# Designing a nanobody against FlbD

The target is FlbD, a bacterial flagellar protein, and the sequence used here may be a single domain of it. The binding site combines strand residues with neighbouring loops, offering a mixture of charged side chains, hydrophobic patches and backbone groups.

Target sequence: MIRLTRLNGTEFYLNPELIQSVERTPDTVVTLINDKKLVVRESPEVIRERYIEYRRQISQPLFTNQDR

Starting nanobody: QVQLVESGGGLVQAGGSLRLSCAASGSISVIYSKGWYRQAPGKERELVAAIYFSGSTKYADSVKGRFTISRDNAKNTVYLQMNSLKPEDTAVYYCNFRGVETYDDYDRFVDYWGKGTPVTVSS

This is the structural model for those sequences.
Amino acid sequence: MIRLTRLNGTEFYLNPELIQSVERTPDTVVTLINDKKLVVRESPEVIRERYIEYRRQISQPLFTNQDR
Amino acid sequence: QVQLVESGGGLVQAGGSLRLSCAASGSISVIYSKGWYRQAPGKERELVAAIYFSGSTKYADSVKGRFTISRDNAKNTVYLQMNSLKPEDTAVYYCNFRGVETYDDYDRFVDYWGKGTPVTVSS
Repeated sequence: MIRLTRLNGTEFYLNPELIQSVERTPDTVVTLINDKKLVVRESPEVIRERYIEYRRQISQPLFTNQDR
Repeated sequence: QVQLVESGGGLVQAGGSLRLSCAASGSISVIYSKGWYRQAPGKERELVAAIYFSGSTKYADSVKGRFTISRDNAKNTVYLQMNSLKPEDTAVYYCNFRGVETYDDYDRFVDYWGKGTPVTVSS
């Protein structure tokens, strides 16, 4: 899950695997795989960074960290 | 009902200046963008300038350096300062506000348009 902020200021968590595209128009519009749109305050670059960090975290062996 | 009221259009000689204003009557919850479009006879309506929620601006190439968009958020007003006007700028200028309606799992754009203000630039 990544944290995002609606244009009205409300925060929410999004499963980033549901993202079809992120566009700068010049404010950010996220298009989901069901073609619904979200207008968010975060830049496309911030969303990209949060997705990369999400992917790093889910690629780590969960039980390897716990066994240490 | 939200209505947009435009002012400042008219006849001006080439090289002159005009300042367009557009104010919203009524309540718009969240505004994604405010902008100006224009339509000359026989042409499609085109974007002239927009100012977005973040304060970022966008201009048509044909007006860059001559036109300046600004806003007054407290008054729900957008302005277009038009300098160094050319006969090619002759058109009906339309004010647009694009609002955002927020639902649980998506957002929707809602556009509001003014009736248009004619601008004529004579040589």

Residues are numbered sequentially along each chain, not by an antibody scheme. Every structure and every effect on binding here is a computed prediction, not a measurement.

In the starting model, the nanobody's CDR1 and CDR2 loops meet target L7, N8 and the T25–D27 loop. CDR3 lies along target R6 and the K36–V39 strand. Each trial mutates the current lead, meaning the best design so far, and is compared with it.

## Across the binding loops

Would you expect V30L, S56F, Y103W and D107T together to destabilise the complex? Yes, it is predicted to be less stable, and the starting design stays the lead. Binder V30 rests against target L7 and N8, S56 touches target P26, and the backbone of Y103 hydrogen-bonds to target R6. Binder D107 forms a salt bridge with R6 and holds the target's K37–V39 stretch.

The variant cannot be placed reliably on the target. Threonine lacks the charge for that salt bridge, but the other mutations all add bulk, so the cause remains open.

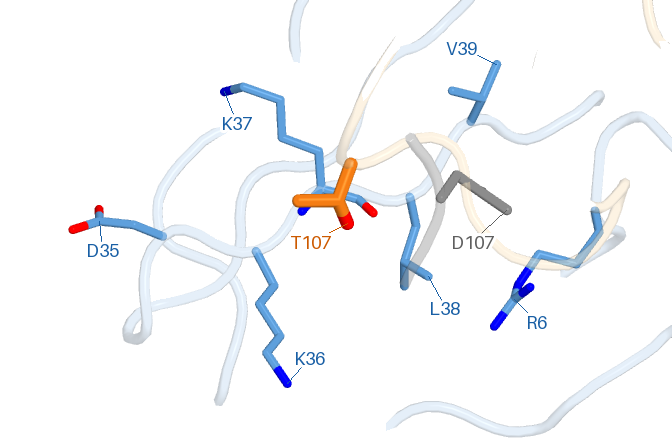
D107T, with the variant laid onto the earlier design's pose near target R6 and K37–V39, showing the old side chain in gray, the new one in orange and target residues in blue. Only one of the repeated predictions is pictured each time, with dashes for its possible hydrogen bonds; only those that persist from model to model count as bonds in the text.

How does Y52V look for binding? Poor: predicted binding deteriorates, and the mutation is dropped. In CDR2, Y52 lies against target T25 and P26, whereas the valine variant has no dependable pose. Aromatic rings stack well on proline, and a short, branched side chain probably cannot cover the same surface.

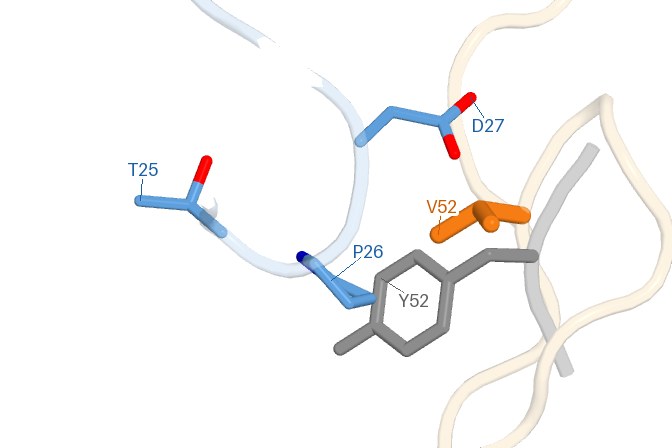
Y52V beside target T25, P26 and D27.

Is T102S likely to hurt the interaction? No, it probably stays about the same, so the lead is unchanged. In CDR3, T102 leans on target R6, while serine only grazes R6 and N8. Binder Y32 also loses its contact with target L7. The threonine methyl group appears to contribute little.

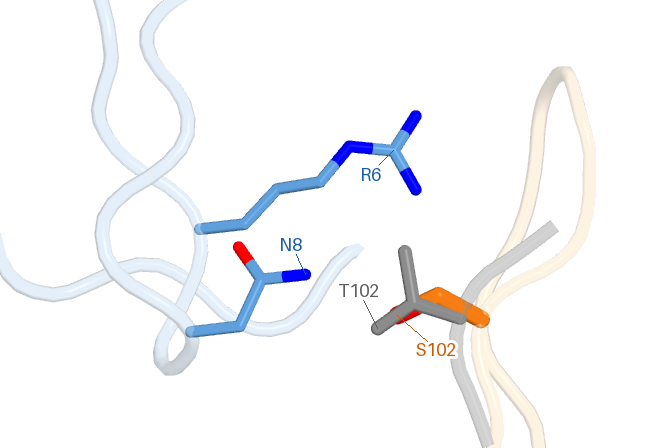
T102S near target R6 and N8.

Does Y106D improve complementarity at the interface? Yes, predicted binding improves, and this variant becomes the current lead. The CDR3 tyrosine lies against target K36. Aspartate keeps that contact and adds a hydrogen bond to the backbone of target K37.

Its neighbours gain too: binder D104 forms a salt bridge and a backbone hydrogen bond with K36, and D105 pairs with target R6. An acidic loop suits this basic patch, and the benefit may come from the whole loop settling differently.

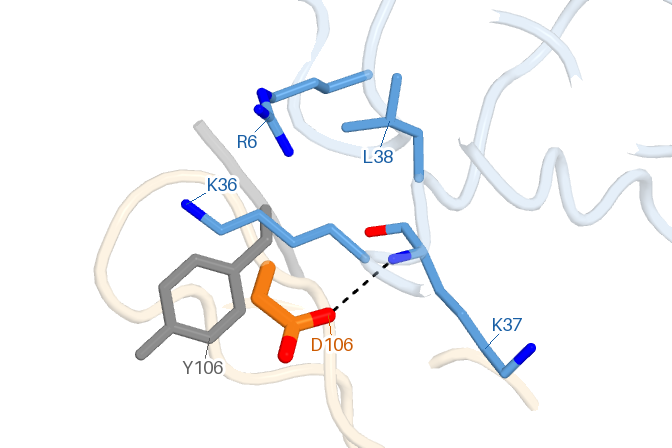
Y106D with target R6, K36, K37 and L38.

## CDR1 and the neighbouring loops

Would Y32A be a gain or a loss for binding? A predicted gain, and it is carried forward. In the lead, CDR1's Y32 hydrogen-bonds to target T25, including its backbone, and touches D27 and V39. Alanine merely brushes target L7 and D27, and binder F53 and S54 lose their hydrogen bonds to D27.

These losses do not explain the improvement. Perhaps the large ring hinders the fit of the surrounding loops.

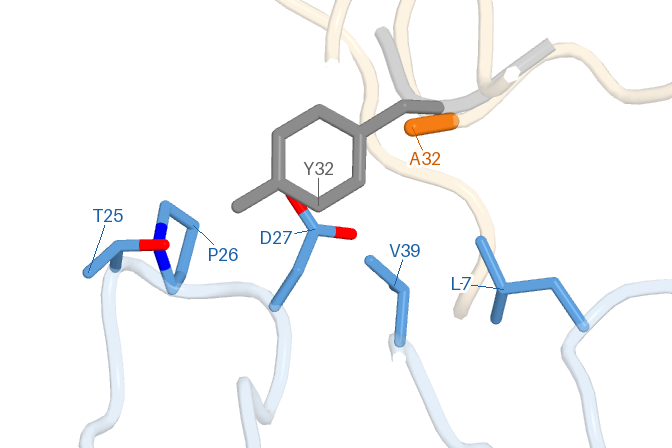
Y32A among target L7, T25, P26, D27 and V39.

Would you expect A32D with D106Y to destabilise the complex? Yes, the predicted loss of stability is large, and neither mutation is kept. Binder A32 sits close to target L7 and D27, while D106 touches target K36 and bonds to the K37 backbone. The variant has no reliable placement.

Aspartate at 32 would put a negative charge beside both a leucine and another aspartate. That makes it a plausible cause, especially as the starting design accommodates Y106, but the mutations are not separated here.

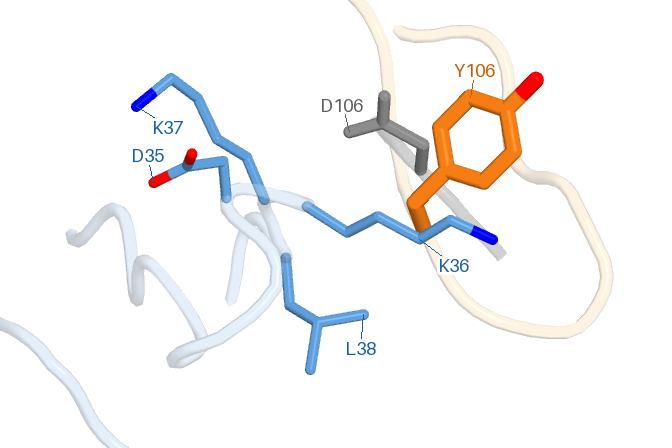
D106Y near target D35, K36, K37 and L38.

How does the combination of Y52F, T102S, D104R and D106Y look for binding? Promising: predicted binding improves, and all four mutations enter the current lead. F52 keeps the tyrosine's contact with target P26, and S102, like the threonine it replaces, is only lightly engaged near target R6.

The larger rearrangement is further along CDR3. R104 gives up the aspartate's bonds to target K36, and Y106 gives up the bond to the K37 backbone while still touching K36. Binder Y103, R104 and Y106 now all hydrogen-bond to R6 through their backbones. Cradling R6 this way may compensate for the lost salt bridge, though no single mutation can take the credit.

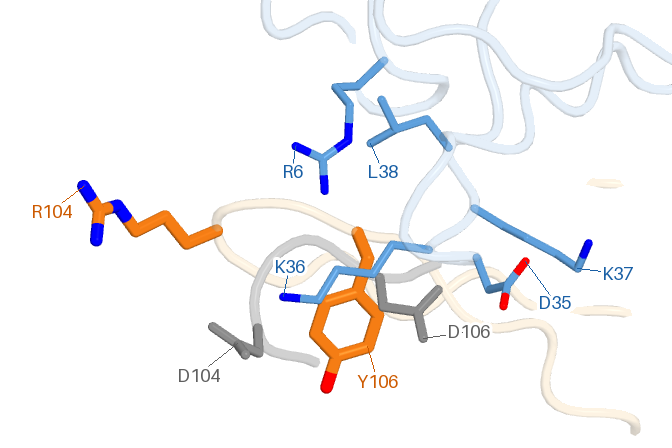
D106Y and D104R with target R6 and D35–L38.

## Around target R6, L7 and N8

Are V30I and Y103W likely to hurt the interaction? Yes, they are predicted to hurt it badly, and the lead stands. Binder V30 nestles against target L7 and N8, and Y103 bonds to target R6 through its backbone. With both side chains enlarged, no convincing pose emerges. The first trial also enlarges these two positions, so crowding is possible, but either could be responsible.

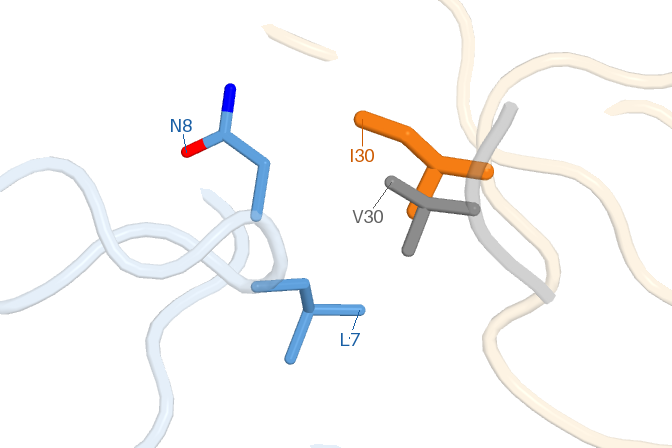
V30I beside target L7 and N8.

Does Y103L improve complementarity? No, predicted binding worsens, so tyrosine stays. Leucine retains the backbone hydrogen bond to target R6, and binder D107 even gains close contact with that arginine. The contacts do not account for the decline, although the tyrosine side chain might help shape CDR3.

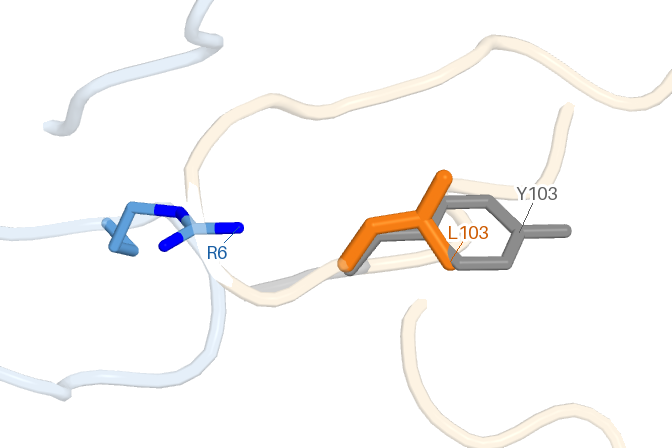
Y103L next to target R6.

Would F53L with Y103F be a gain or a loss? A predicted loss, and both are set aside. In CDR2, F53 spans target L7 and R41, whereas leucine reaches only L7. F103 preserves the backbone bond to target R6, and binder V100 gains contact with L7.

An aromatic face can lie favourably against arginine, so losing the ring at 53 may matter. So may losing the hydroxyl at 103, and this trial cannot distinguish them.

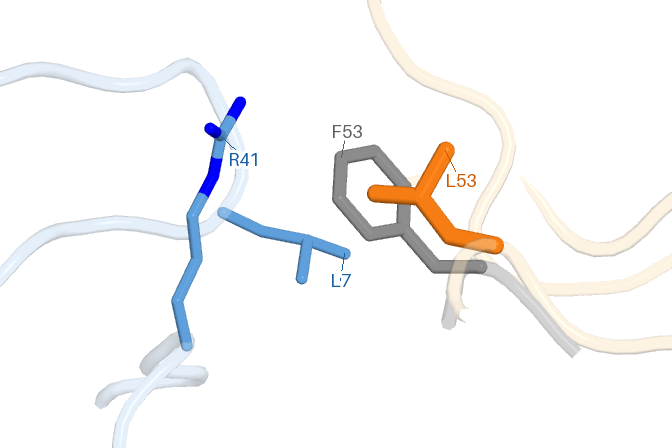
F53L with target L7 and R41.

Would you expect D107H to destabilise the complex? Yes, severely according to the prediction, so D107 is retained. This CDR3 aspartate forms a salt bridge with target R6, pairs backbone to backbone with K37, lies against L38 and V39, and hydrogen-bonds to the V39 backbone. The histidine variant finds no well-defined position on the target.

Histidine is bulkier and lacks the negative charge. Together with the earlier variant containing D107T, this suggests that a compact carboxylate anchors CDR3 here.

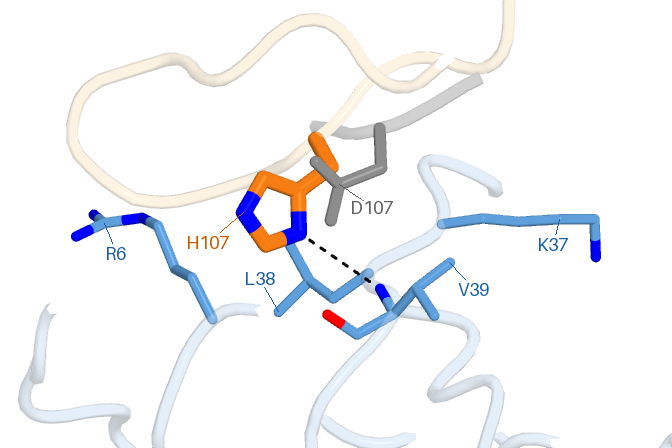
D107H with target R6, K37, L38 and V39.

How does V30Y look for binding? Poor: predicted binding weakens, and valine stays. Tyrosine keeps the contacts with target L7 and N8 and adds a hydrogen bond to the N8 backbone. Binder F52 also gains contact with target D27, as does V100 with L7.

The added contacts leave the result unexplained. Still, every variant with a larger residue at 30 fares worse, which is consistent with limited room at this spot.

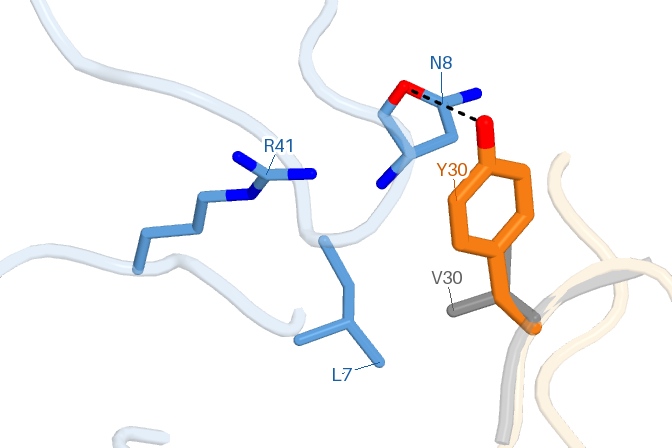
V30Y near target L7, N8 and R41.

Is S102D likely to hurt the interaction? Yes, the predicted damage is large, and it is not adopted. Binder S102 only skims target R6 and N8, yet with aspartate the binding arrangement becomes uncertain.

An acid near R6 might seem attractive, but a salt bridge needs suitable geometry. Since serine and threonine are both tolerated, the added charge may disturb the way CDR3 folds around the arginine.

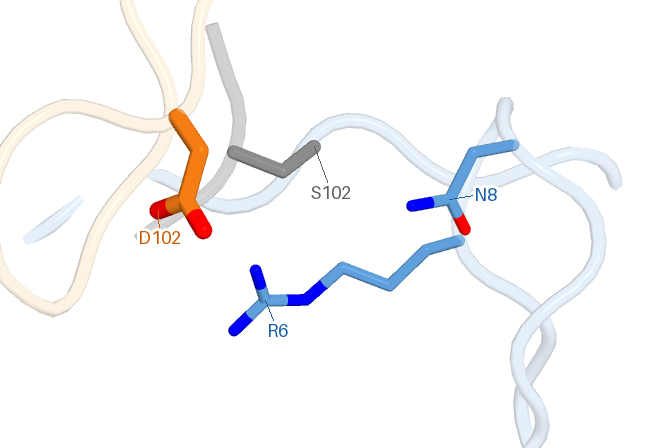
S102D beside target R6 and N8.

## The target's T25–D27 loop and nearby strands

Does F52L improve complementarity? No, predicted binding worsens, and the lead keeps F52. Leucine still touches target P26, but the surrounding contacts shift. Binder A32 and S33 engage target D27, and R98 bonds to the target's T25 backbone, while V30 loses contact with target N8.

As with valine at this position, an aliphatic side chain seems a poorer partner for P26 than a flat aromatic ring.

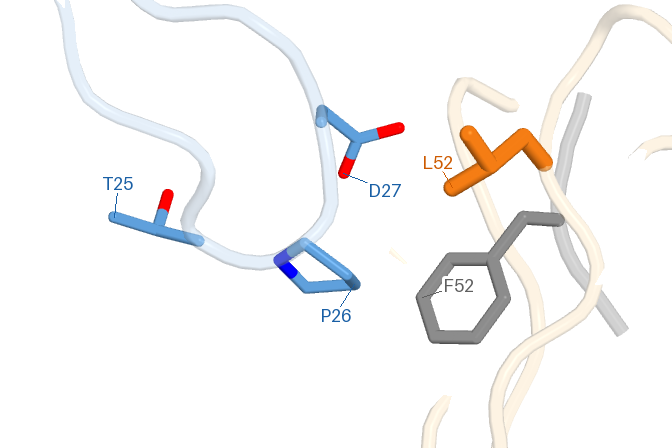
F52L beside target T25, P26 and D27.

Would K34M with F109Y be a gain or a loss? A large predicted gain, and both join the current lead. In CDR3, F109 lies against target V29 and V39. Tyrosine keeps the V39 contact, loses the one with V29 and adds a hydrogen bond to target D27. Its ring and hydroxyl suit a place where a hydrophobic strand meets an acidic loop.

Neither lysine nor methionine at CDR1 position 34 makes steady contact with the target, though the swap could help through the nanobody's own packing. The share due to each mutation is unknown.

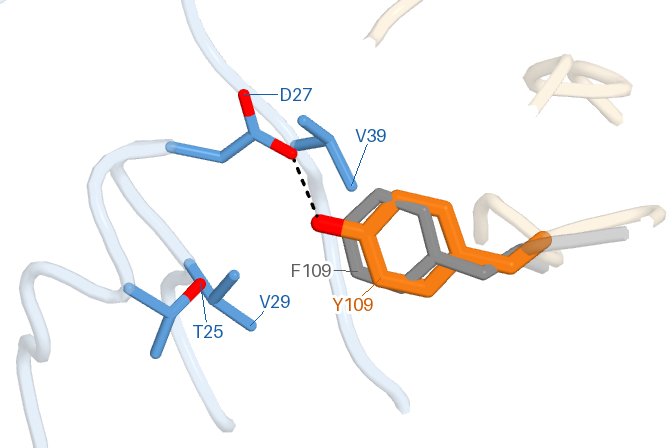
F109Y among target T25, D27, V29 and V39.

Would you expect S102D with R104W to destabilise the complex? Yes, it is predicted to be far less stable, and the lead is unchanged. In the lead, binder S102 grazes target R6 and N8, and R104 has only slight contact with R6. The variant yields no trustworthy pose. S102D alone is very damaging in the previous lead and could account for this, so little can be concluded about tryptophan at 104.

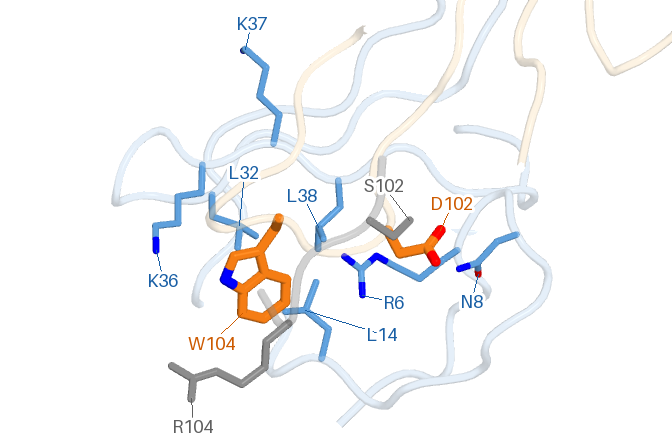
R104W and S102D, with the variant laid onto the earlier design's pose near target R6, N8 and K36–L38.

## The resulting design

The best design overall is the lead formed by adding K34M and F109Y. It differs from the start by Y32A, K34M, Y52F, T102S, D104R and F109Y, with position 106 back to its original tyrosine. Its predicted binding is far better than that of the starting nanobody, and its interface is modelled with confidence.

Final nanobody: QVQLVESGGGLVQAGGSLRLSCAASGSISVIASMGWYRQAPGKERELVAAIFFSGSTKYADSVKGRFTISRDNAKNTVYLQMNSLKPEDTAVYYCNFRGVESYRDYDRYVDYWGKGTPVTVSS

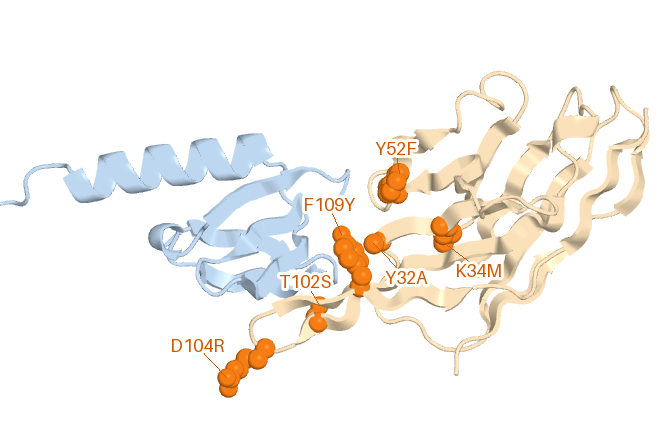
The whole final complex, with the target in pale blue, the binder in pale orange and the side chains that differ from the start as orange spheres.

## What FlbD wants from a binder

The predictions favour a CDR3 anchored by D107, whose short acidic side chain pairs with target R6 while the residue holds the K37–V39 strand. The backbones of binder Y103 and Y106 also bond to R6, and D105 forms a salt bridge with target K36. Tyrosine fares best at 103, although its contacts do not show why. At 106, either aspartate or tyrosine can serve, depending on the accompanying mutations.

Around that anchor, the models favour a compact valine at 30 against target L7 and N8, an aromatic ring at 52 on target P26, and probably phenylalanine at 53 on L7. Alanine suits 32, and serine or threonine suits 102. Tyrosine at 109 links target V39 and D27, with its predicted benefit seen only alongside M34.

The predictions argue against replacing D107, enlarging V30, removing the ring at 52, or placing aspartate at 102 and probably at 32. They also caution against judging a mutation by its contacts alone: V30Y adds a hydrogen bond and is predicted to bind worse, while Y32A gives up hydrogen bonds and is predicted to bind better.